# Stepwise mutation of a minibinder against a Janthinobacterium DUF6265 protein

The starting design was a 69-residue minibinder with an N-terminal loop and three helices, and it could not be placed on its target with any confidence. That target was a DUF6265 domain-containing protein from Janthinobacterium. Every structure and every effect on binding described here was computed, and none was measured.

Target sequence: MTLLANTFLAALLGLAATAAQAADKAQPAPATAPATAPATAPATVDKLAWLAGCWHVDGAEPGSGEQWSTAAGGTILGTSRTVKGGKTTAFEFVQIRITEPGQLAYIVQPSGKPPVVFNLLRQDQPNEFIFANLDNDFPSRIIYRHDSERILHASISGTLKGKLSTIDFPMTRARCDTTSSERSR

Starting binder: GKTTTAAFSIPRMAEAIPDPEEAIEFIEALMEANGDDDPAQPTLRPVLAEAKRDLERQRRRDRGRDRDR

A model of the two together, with the target as the first chain:
Amino acid sequence: MTLLANTFLAALLGLAATAAQAADKAQPAPATAPATAPATAPATVDKLAWLAGCWHVDGAEPGSGEQWSTAAGGTILGTSRTVKGGKTTAFEFVQIRITEPGQLAYIVQPSGKPPVVFNLLRQDQPNEFIFANLDNDFPSRIIYRHDSERILHASISGTLKGKLSTIDFPMTRARCDTTSSERSR
Amino acid sequence: GKTTTAAFSIPRMAEAIPDPEEAIEFIEALMEANGDDDPAQPTLRPVLAEAKRDLERQRRRDRGRDRDR
Repeated sequence: MTLLANTFLAALLGLAATAAQAADKAQPAPATAPATAPATAPATVDKLAWLAGCWHVDGAEPGSGEQWSTAAGGTILGTSRTVKGGKTTAFEFVQIRITEPGQLAYIVQPSGKPPVVFNLLRQDQPNEFIFANLDNDFPSRIIYRHDSERILHASISGTLKGKLSTIDFPMTRARCDTTSSERSR
Repeated sequence: GKTTTAAFSIPRMAEAIPDPEEAIEFIEALMEANGDDDPAQPTLRPVLAEAKRDLERQRRRDRGRDRDR
């Protein structure tokens, strides 16, 4: 049995219940709602639709950034690239999808290594997604925050040598046919 | 635990840490945590070397400023 966490809209509406005017008599169509609903897989990926497109890491060499597909087949696909000294020095392939336990996951496949799964934790803010893997020392969290249509604040955090460490990757939306941050329209 | 995302993100992480001494400490800590056999070590070594070159360039500029007083 899966517990649902997200019920914000239904709970708040009950407070205006003074709408007795309506009907007086009628009936309270009361909150006789069912206790729980089953998990619904496809809608969770749709909450990341804003990620689609290309992003340049602020202050980095042209070509350093991320590219993300639109959602299809229940999956969003992405890559990251880092350019230093005119050469690609790192890249990653990523899937974002719902896994077998009905959990939204960020699945990163570094070159030469098996995939690593980071599961979505809580979502206290609707524009911030925190993916975690507590079996990793660093990073144990990957965070994507959508500050505006053009601004993505990605970060990673974890513990190294007993100290909490956080690395930030502020990014600006870019055209996918260029390797530099240019004004997108 | 093992680190896999960090192994491919290390050059990005080094560029995101403006202080070269902090970048060197971070990269060395990550190499130690990963272990000598980790396949990311060949990727980590050039990033560490570049961070060390950045520190040396910074120190030369600092010495040049002191002489120009």

Each step applied one or more mutations to the best design so far and was judged against it. Residues belong to the binder unless identified as the target's.

## 1. P11S, M13I and L30I

The first step combined P11S and M13I in helix 1 with L30I in helix 2. None of the original residues had reliable contacts. Predicted affinity was essentially unchanged, and the starting design was retained. The variant's placement was also uncertain, leaving no contacts to interpret.

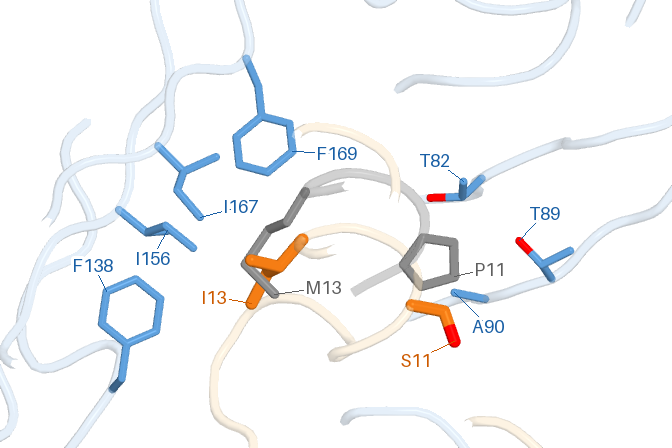
M13I and P11S with target T82, F138, I167 and F169; in the close-ups, old side chains are gray, new ones orange and target residues blue. Each close-up shows one of several predicted models, with close polar atoms joined by dashes; the text follows the consensus of the predictions, so the two can differ.

## 2. T5M, A6G, A7G and P11E

T5M, A6G and A7G altered the N-terminal loop and P11E altered helix 1, all at positions without assignable partners. The variant was a better predicted binder and became the best design so far.

A defined pose emerged, although the new residues made only light contacts: M5 with target F138, G6 with target V116, F118, N136 and P139, G7 with target E92, V108 and F118, and E11 with target T82, T89 and A90. Glycine's small size and flexibility may have let the loop lie against the target, but no mutation was tested alone.

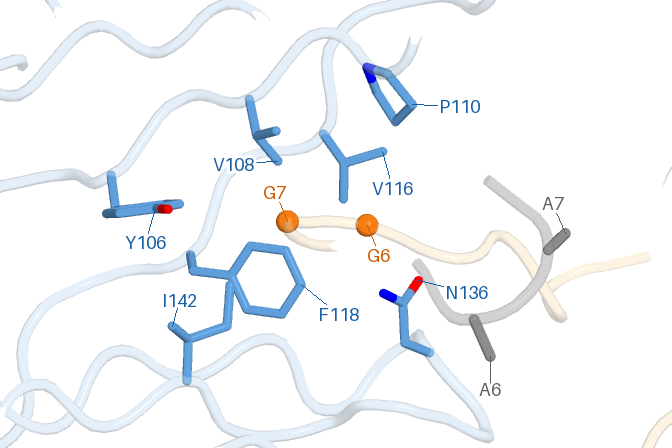
A7G and A6G with target V108, V116, F118 and N136, the old binder superimposed on the new pose.

## 3. I17L, F26L and E50M

I17L, F26L and E50M came next. F26 had rested against target F138, L160 and I167, while I17 grazed target I167 and E50 grazed target K84. Predicted affinity decreased, and the mutations were dropped. The binder could no longer be placed reliably, perhaps because leucine covered the hydrophobic patch less fully than the phenylalanine ring.

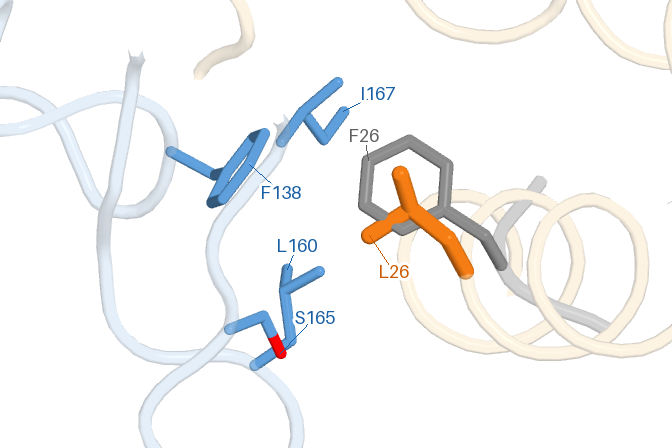
F26L with target F138, L160, S165 and I167.

## 4. A33E

A33E lengthened a helix 2 residue that had no persistent target contact. The predicted effect was neutral, so it was not kept. E33 lay against target K161 and hydrogen-bonded to its backbone, and R12 gained a hydrogen bond to target S80. Packing was lost between T3 and target D137 and between R12 and target E66, possibly offsetting those gains.

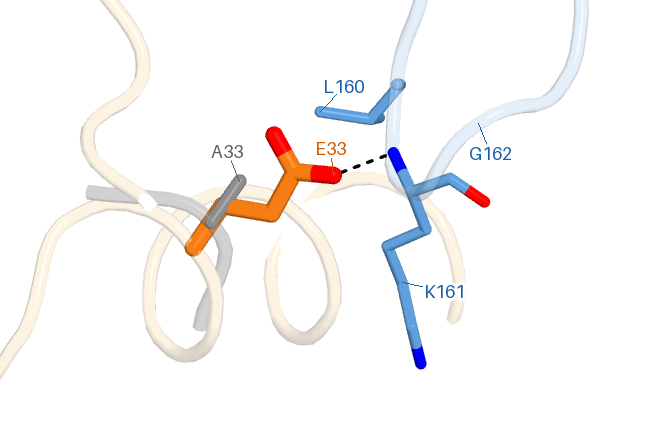
A33E with target L160, K161 and G162.

## 5. T4A, F8N, E15Q and E50G

This step introduced T4A, F8N, E15Q and E50G. F8 had nestled against target I142, I156 and F169, and E15 against target T82. T4 had brushed target N136 and F138, and E50 target K84.

Predicted affinity stayed about level, and the variant was set aside. It adopted a different pose, in which A4, N8 and G50 lacked steady contacts and Q15 skimmed target T82, K84 and T89. The tie therefore did not show that F8 was dispensable in the earlier pose.

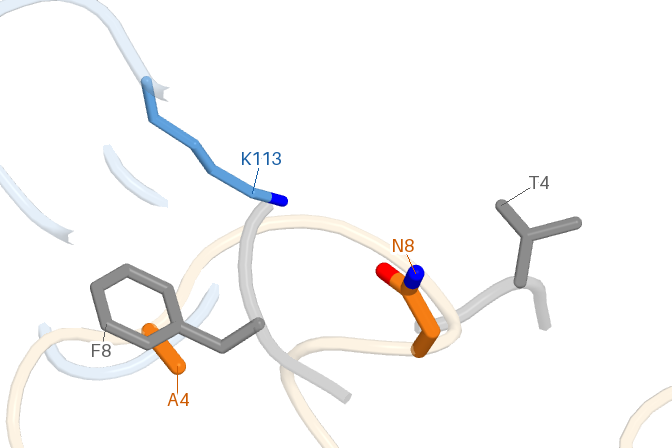
T4A and F8N with target K113, the old binder superimposed on the new pose.

## 6. T4I, G7W and R12K

T4I and G7W changed two lightly engaged loop residues, while R12K replaced an arginine that formed salt bridges with target E66 and E92 and packed against target E66 and F169. The set was computed to be unfavorable and was discarded. No dependable pose remained. Tryptophan may have crowded the loop, or lysine, despite its charge, may have bridged the glutamates less well than arginine's broad guanidinium group.

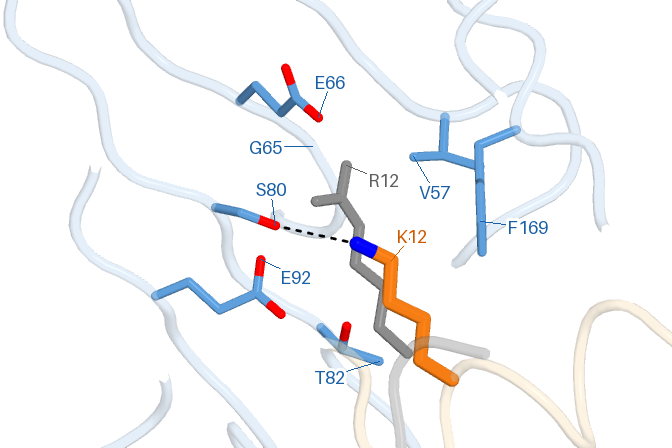
R12K with target E66, S80, E92 and F169.

## 7. M5T, G6A, G7A and S9T

M5T, G6A and G7A restored the starting residues at three positions of light contact, and S9T changed a serine whose backbone hydrogen-bonded to target E92. The result was a poorer predicted binder, which was not retained. Its placement became uncertain although E11 remained, suggesting that the loop mutations had mattered in step 2, though S9T could also have caused the loss.

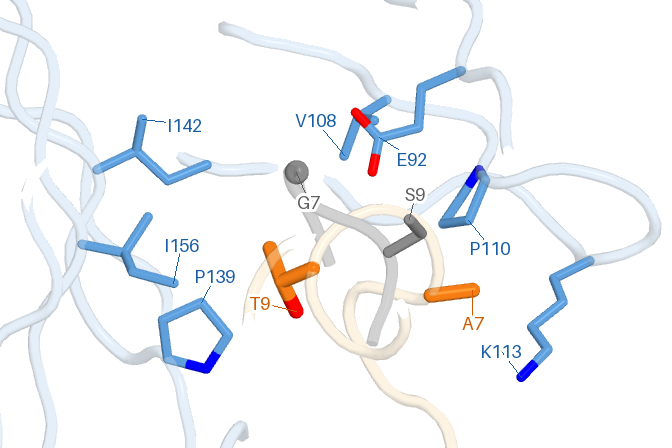
G7A and S9T with target E92, V108 and P110, the variant superimposed on the earlier pose.

## 8. G7A, E11M, R12I and A16E

G7A and E11M, both at lightly touching positions, accompanied R12I and A16E. R12 had paired with target E66 and E92, and both it and A16 had leaned on target F169. Predicted affinity decreased sharply, and the set was rejected. The variant had no reliable pose. Removing the arginine while adding a carboxylate nearby probably suited this acidic patch poorly.

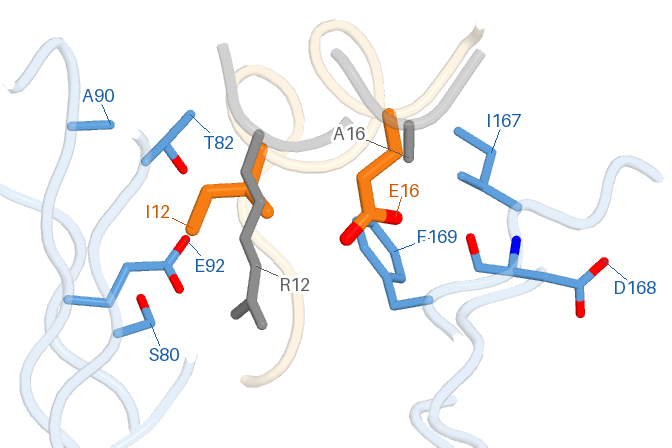
R12I and A16E with target E92, D168 and F169, the variant superimposed on the earlier pose.

## 9. E15V, L30E and E32L

Before E15V, L30E and E32L, E15 had contacted target T82, L30 had covered target L160, and E32 had formed a salt bridge with target K161. Predicted binding hardly moved, and the best design so far stood.

V15 packed against target T82 and K84, and hydrogen bonds appeared from S9 to target E92 and from R12 to target S80. However, E30 and L32 made no lasting contact, F26 lost its packing with target F138 and I167, and T3 with target D137. Gains around helix 1 may have balanced a looser helix 2.

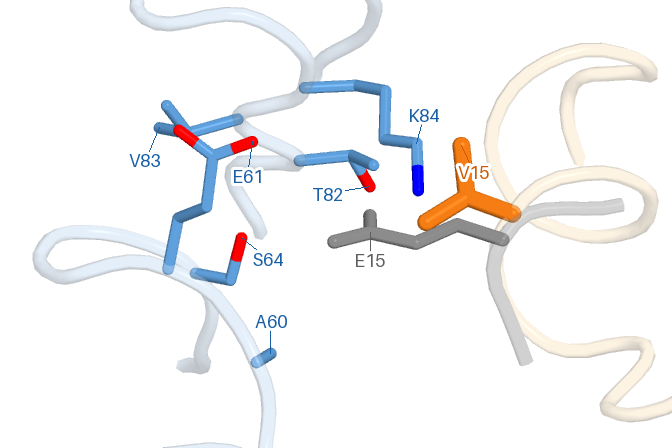
E15V with target T82, V83 and K84.

## 10. G6Y, F8V, E11Y and F26N

G6Y and E11Y put rings at two sites of light contact, while F8V and F26N removed rings from the patches around target I156 and L160, respectively. The predicted effect was strongly negative, and none was kept. With the pose unresolved, the cause was uncertain, but lost hydrophobic packing and crowding at position 6 were both plausible.

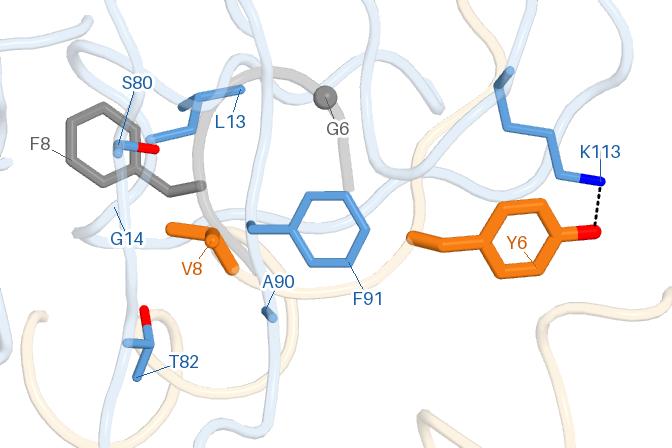
F8V and G6Y with target S80, T82, A90 and F91.

## 11. T4I, E15S and A33E

T4I, E15S and A33E were made together. T4 had grazed target N136 and F138, E15 had rested on target T82, and A33 had no steady partner. The combination was predicted to stabilize the complex and was carried forward.

I4 packed against target D137, while S15 only brushed target T82. E33 lay against target L160 and K161 and hydrogen-bonded to the latter's backbone, despite the nearby like charge of target D137. Backbone hydrogen bonds formed from T3 to target D135 and D137 and from M5 to target F138, although T3 and R12 lost some packing. Since A33E alone had been neutral, the gain probably needed T4I or E15S, perhaps because β-branched isoleucine favors an extended backbone.

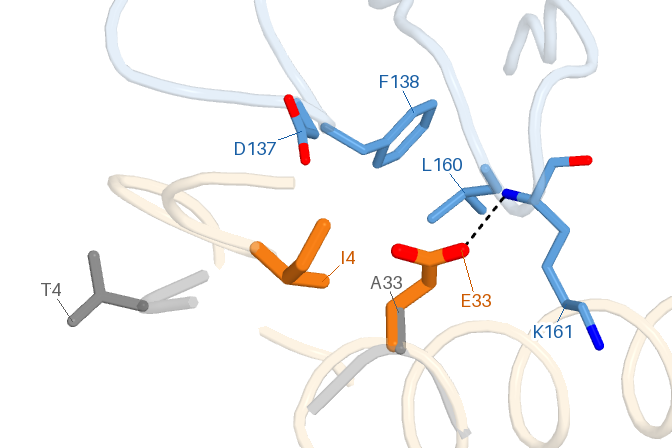
T4I and A33E with target D137, F138, L160 and K161, the old binder superimposed on the new pose.

## 12. A16G

A16G removed a helix 1 methyl group that had sat against target F169. Predicted affinity increased, and the mutation was kept. G16 lightly touched target I167, D168 and F169, while M13 lost its packing with target I167. These contacts did not explain the gain, though glycine may have eased a tight fit.

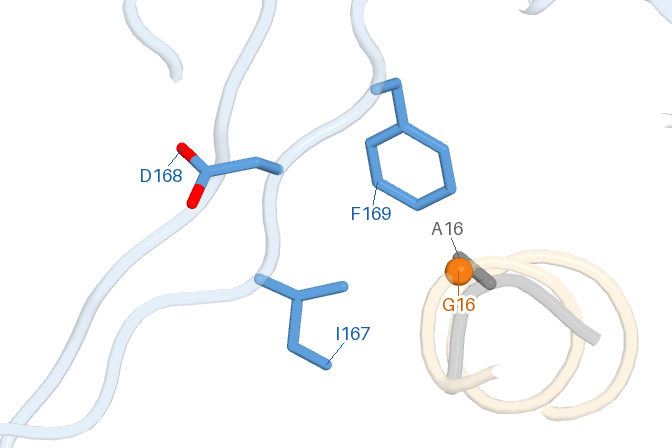
A16G with target I167, D168 and F169.

## 13. K2A, E11N and R12Q

K2A, E11N and R12Q followed. K2 had packed against target D137 and E11 against target T89, while R12 engaged target E66, S80, E92 and F169. The mutations were predicted to destabilize the complex and were dropped.

A2 lost contact, and Q12 offered a hydrogen bond to target E92 in place of the salt bridges. S9 also lost a hydrogen bond to that glutamate. N11 bonded to the backbone of target T89, M13 regained target I167, and E50 paired with target K84, but these gains apparently could not offset the losses, of which arginine's charge was probably the most costly.

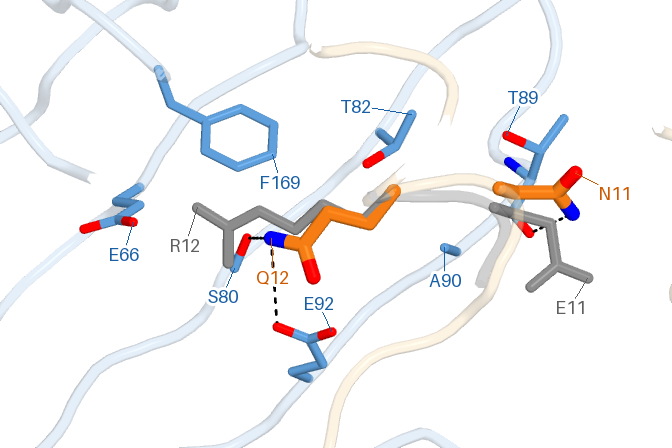
R12Q and E11N with target E66, T89, E92 and F169.

## 14. M5I, S9P, S15A and N34A

This step combined M5I, S9P, S15A and N34A. S9 had hydrogen-bonded to target E92 through both backbone and side chain, S15 had skimmed target T82 and F169, and M5 and N34 lacked steady contacts. The variant was a far better predicted binder and became the best design so far.

P9 gave up those hydrogen bonds and settled against target A90, E92 and P110. I5 grazed target F138, A15 grazed target T82, and A34 stayed clear. I4 and G6 gained backbone hydrogen bonds to target F138, and K2 packed against target D135, while F8, R12 and M13 lost contacts with target I142, S80 and I156, respectively. Proline may have preorganized the loop, and the alanines may have steadied their helices, but their contributions were not separated.

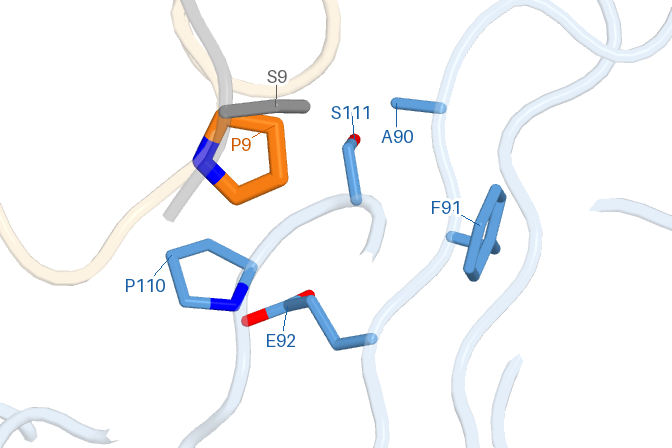
S9P with target A90, E92 and P110.

## 15. K2F, R12V, F26I and E50D

K2F, R12V, F26I and E50D spanned the interface. K2 had hydrogen-bonded to the backbone of target L134 and touched target D135, R12 had bridged target E66 and E92, F26 had covered target F138, L160 and I167, and E50 had brushed target K84. The set was computed to be highly unfavorable and was discarded. No trustworthy pose survived, plausibly because the salt bridges and aromatic packing were removed together.

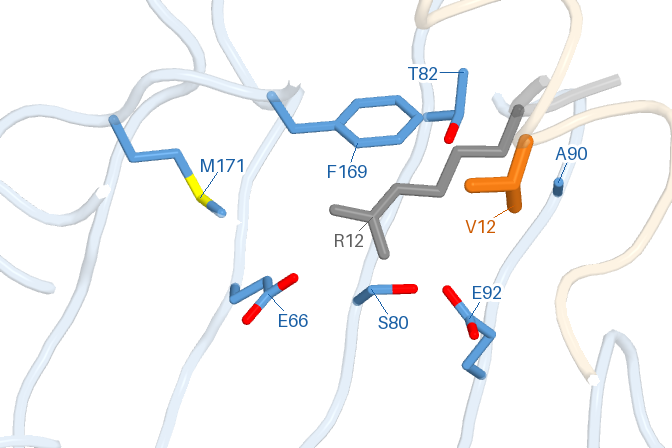
R12V with target E66, S80, E92 and F169, the variant superimposed on the earlier pose.

## The final design and what the predictions favor

The best design overall came from step 14 and was a far better predicted binder than the start, with a confidently modelled interface. Relative to the start, it carried T4I, T5I, A6G, A7G, S9P, P11E, E15A, A16G, A33E and N34A.

Final binder: GKTIIGGFPIERMAAGIPDPEEAIEFIEALMEEAGDDDPAQPTLRPVLAEAKRDLERQRRRDRGRDRDR

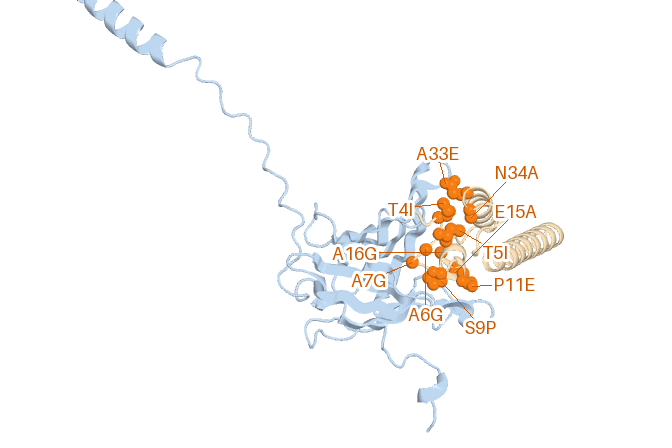
The final complex, with the target pale blue, the binder pale orange and side chains that differ from the start as orange spheres.

The predictions favored an N-terminal loop whose backbone, at positions 3, 4 and 6, paired with the target loop from D135 to F138. The best version had isoleucine at 4, glycines at 6 and 7 and proline at 9, with F8 against target P139, I156 and F169.

In helix 1, they favored arginine at 12 to bridge target E66 and E92, and glycine over alanine at 16, the only gain traced to a single mutation. Position 15 tolerated varied side chains. Hydrophobic M13, I17, F26, A29 and L30 covered the patch formed by target F138, L160 and I167. Acidic residues met the target's lysines, with E32 and E33 at target K161 and D54 at target K84.

The changes to avoid were replacing R12, replacing the ring of F26, and enlarging G6 or G7. Every variant that did any of these was a poorer predicted binder, although each carried other mutations too.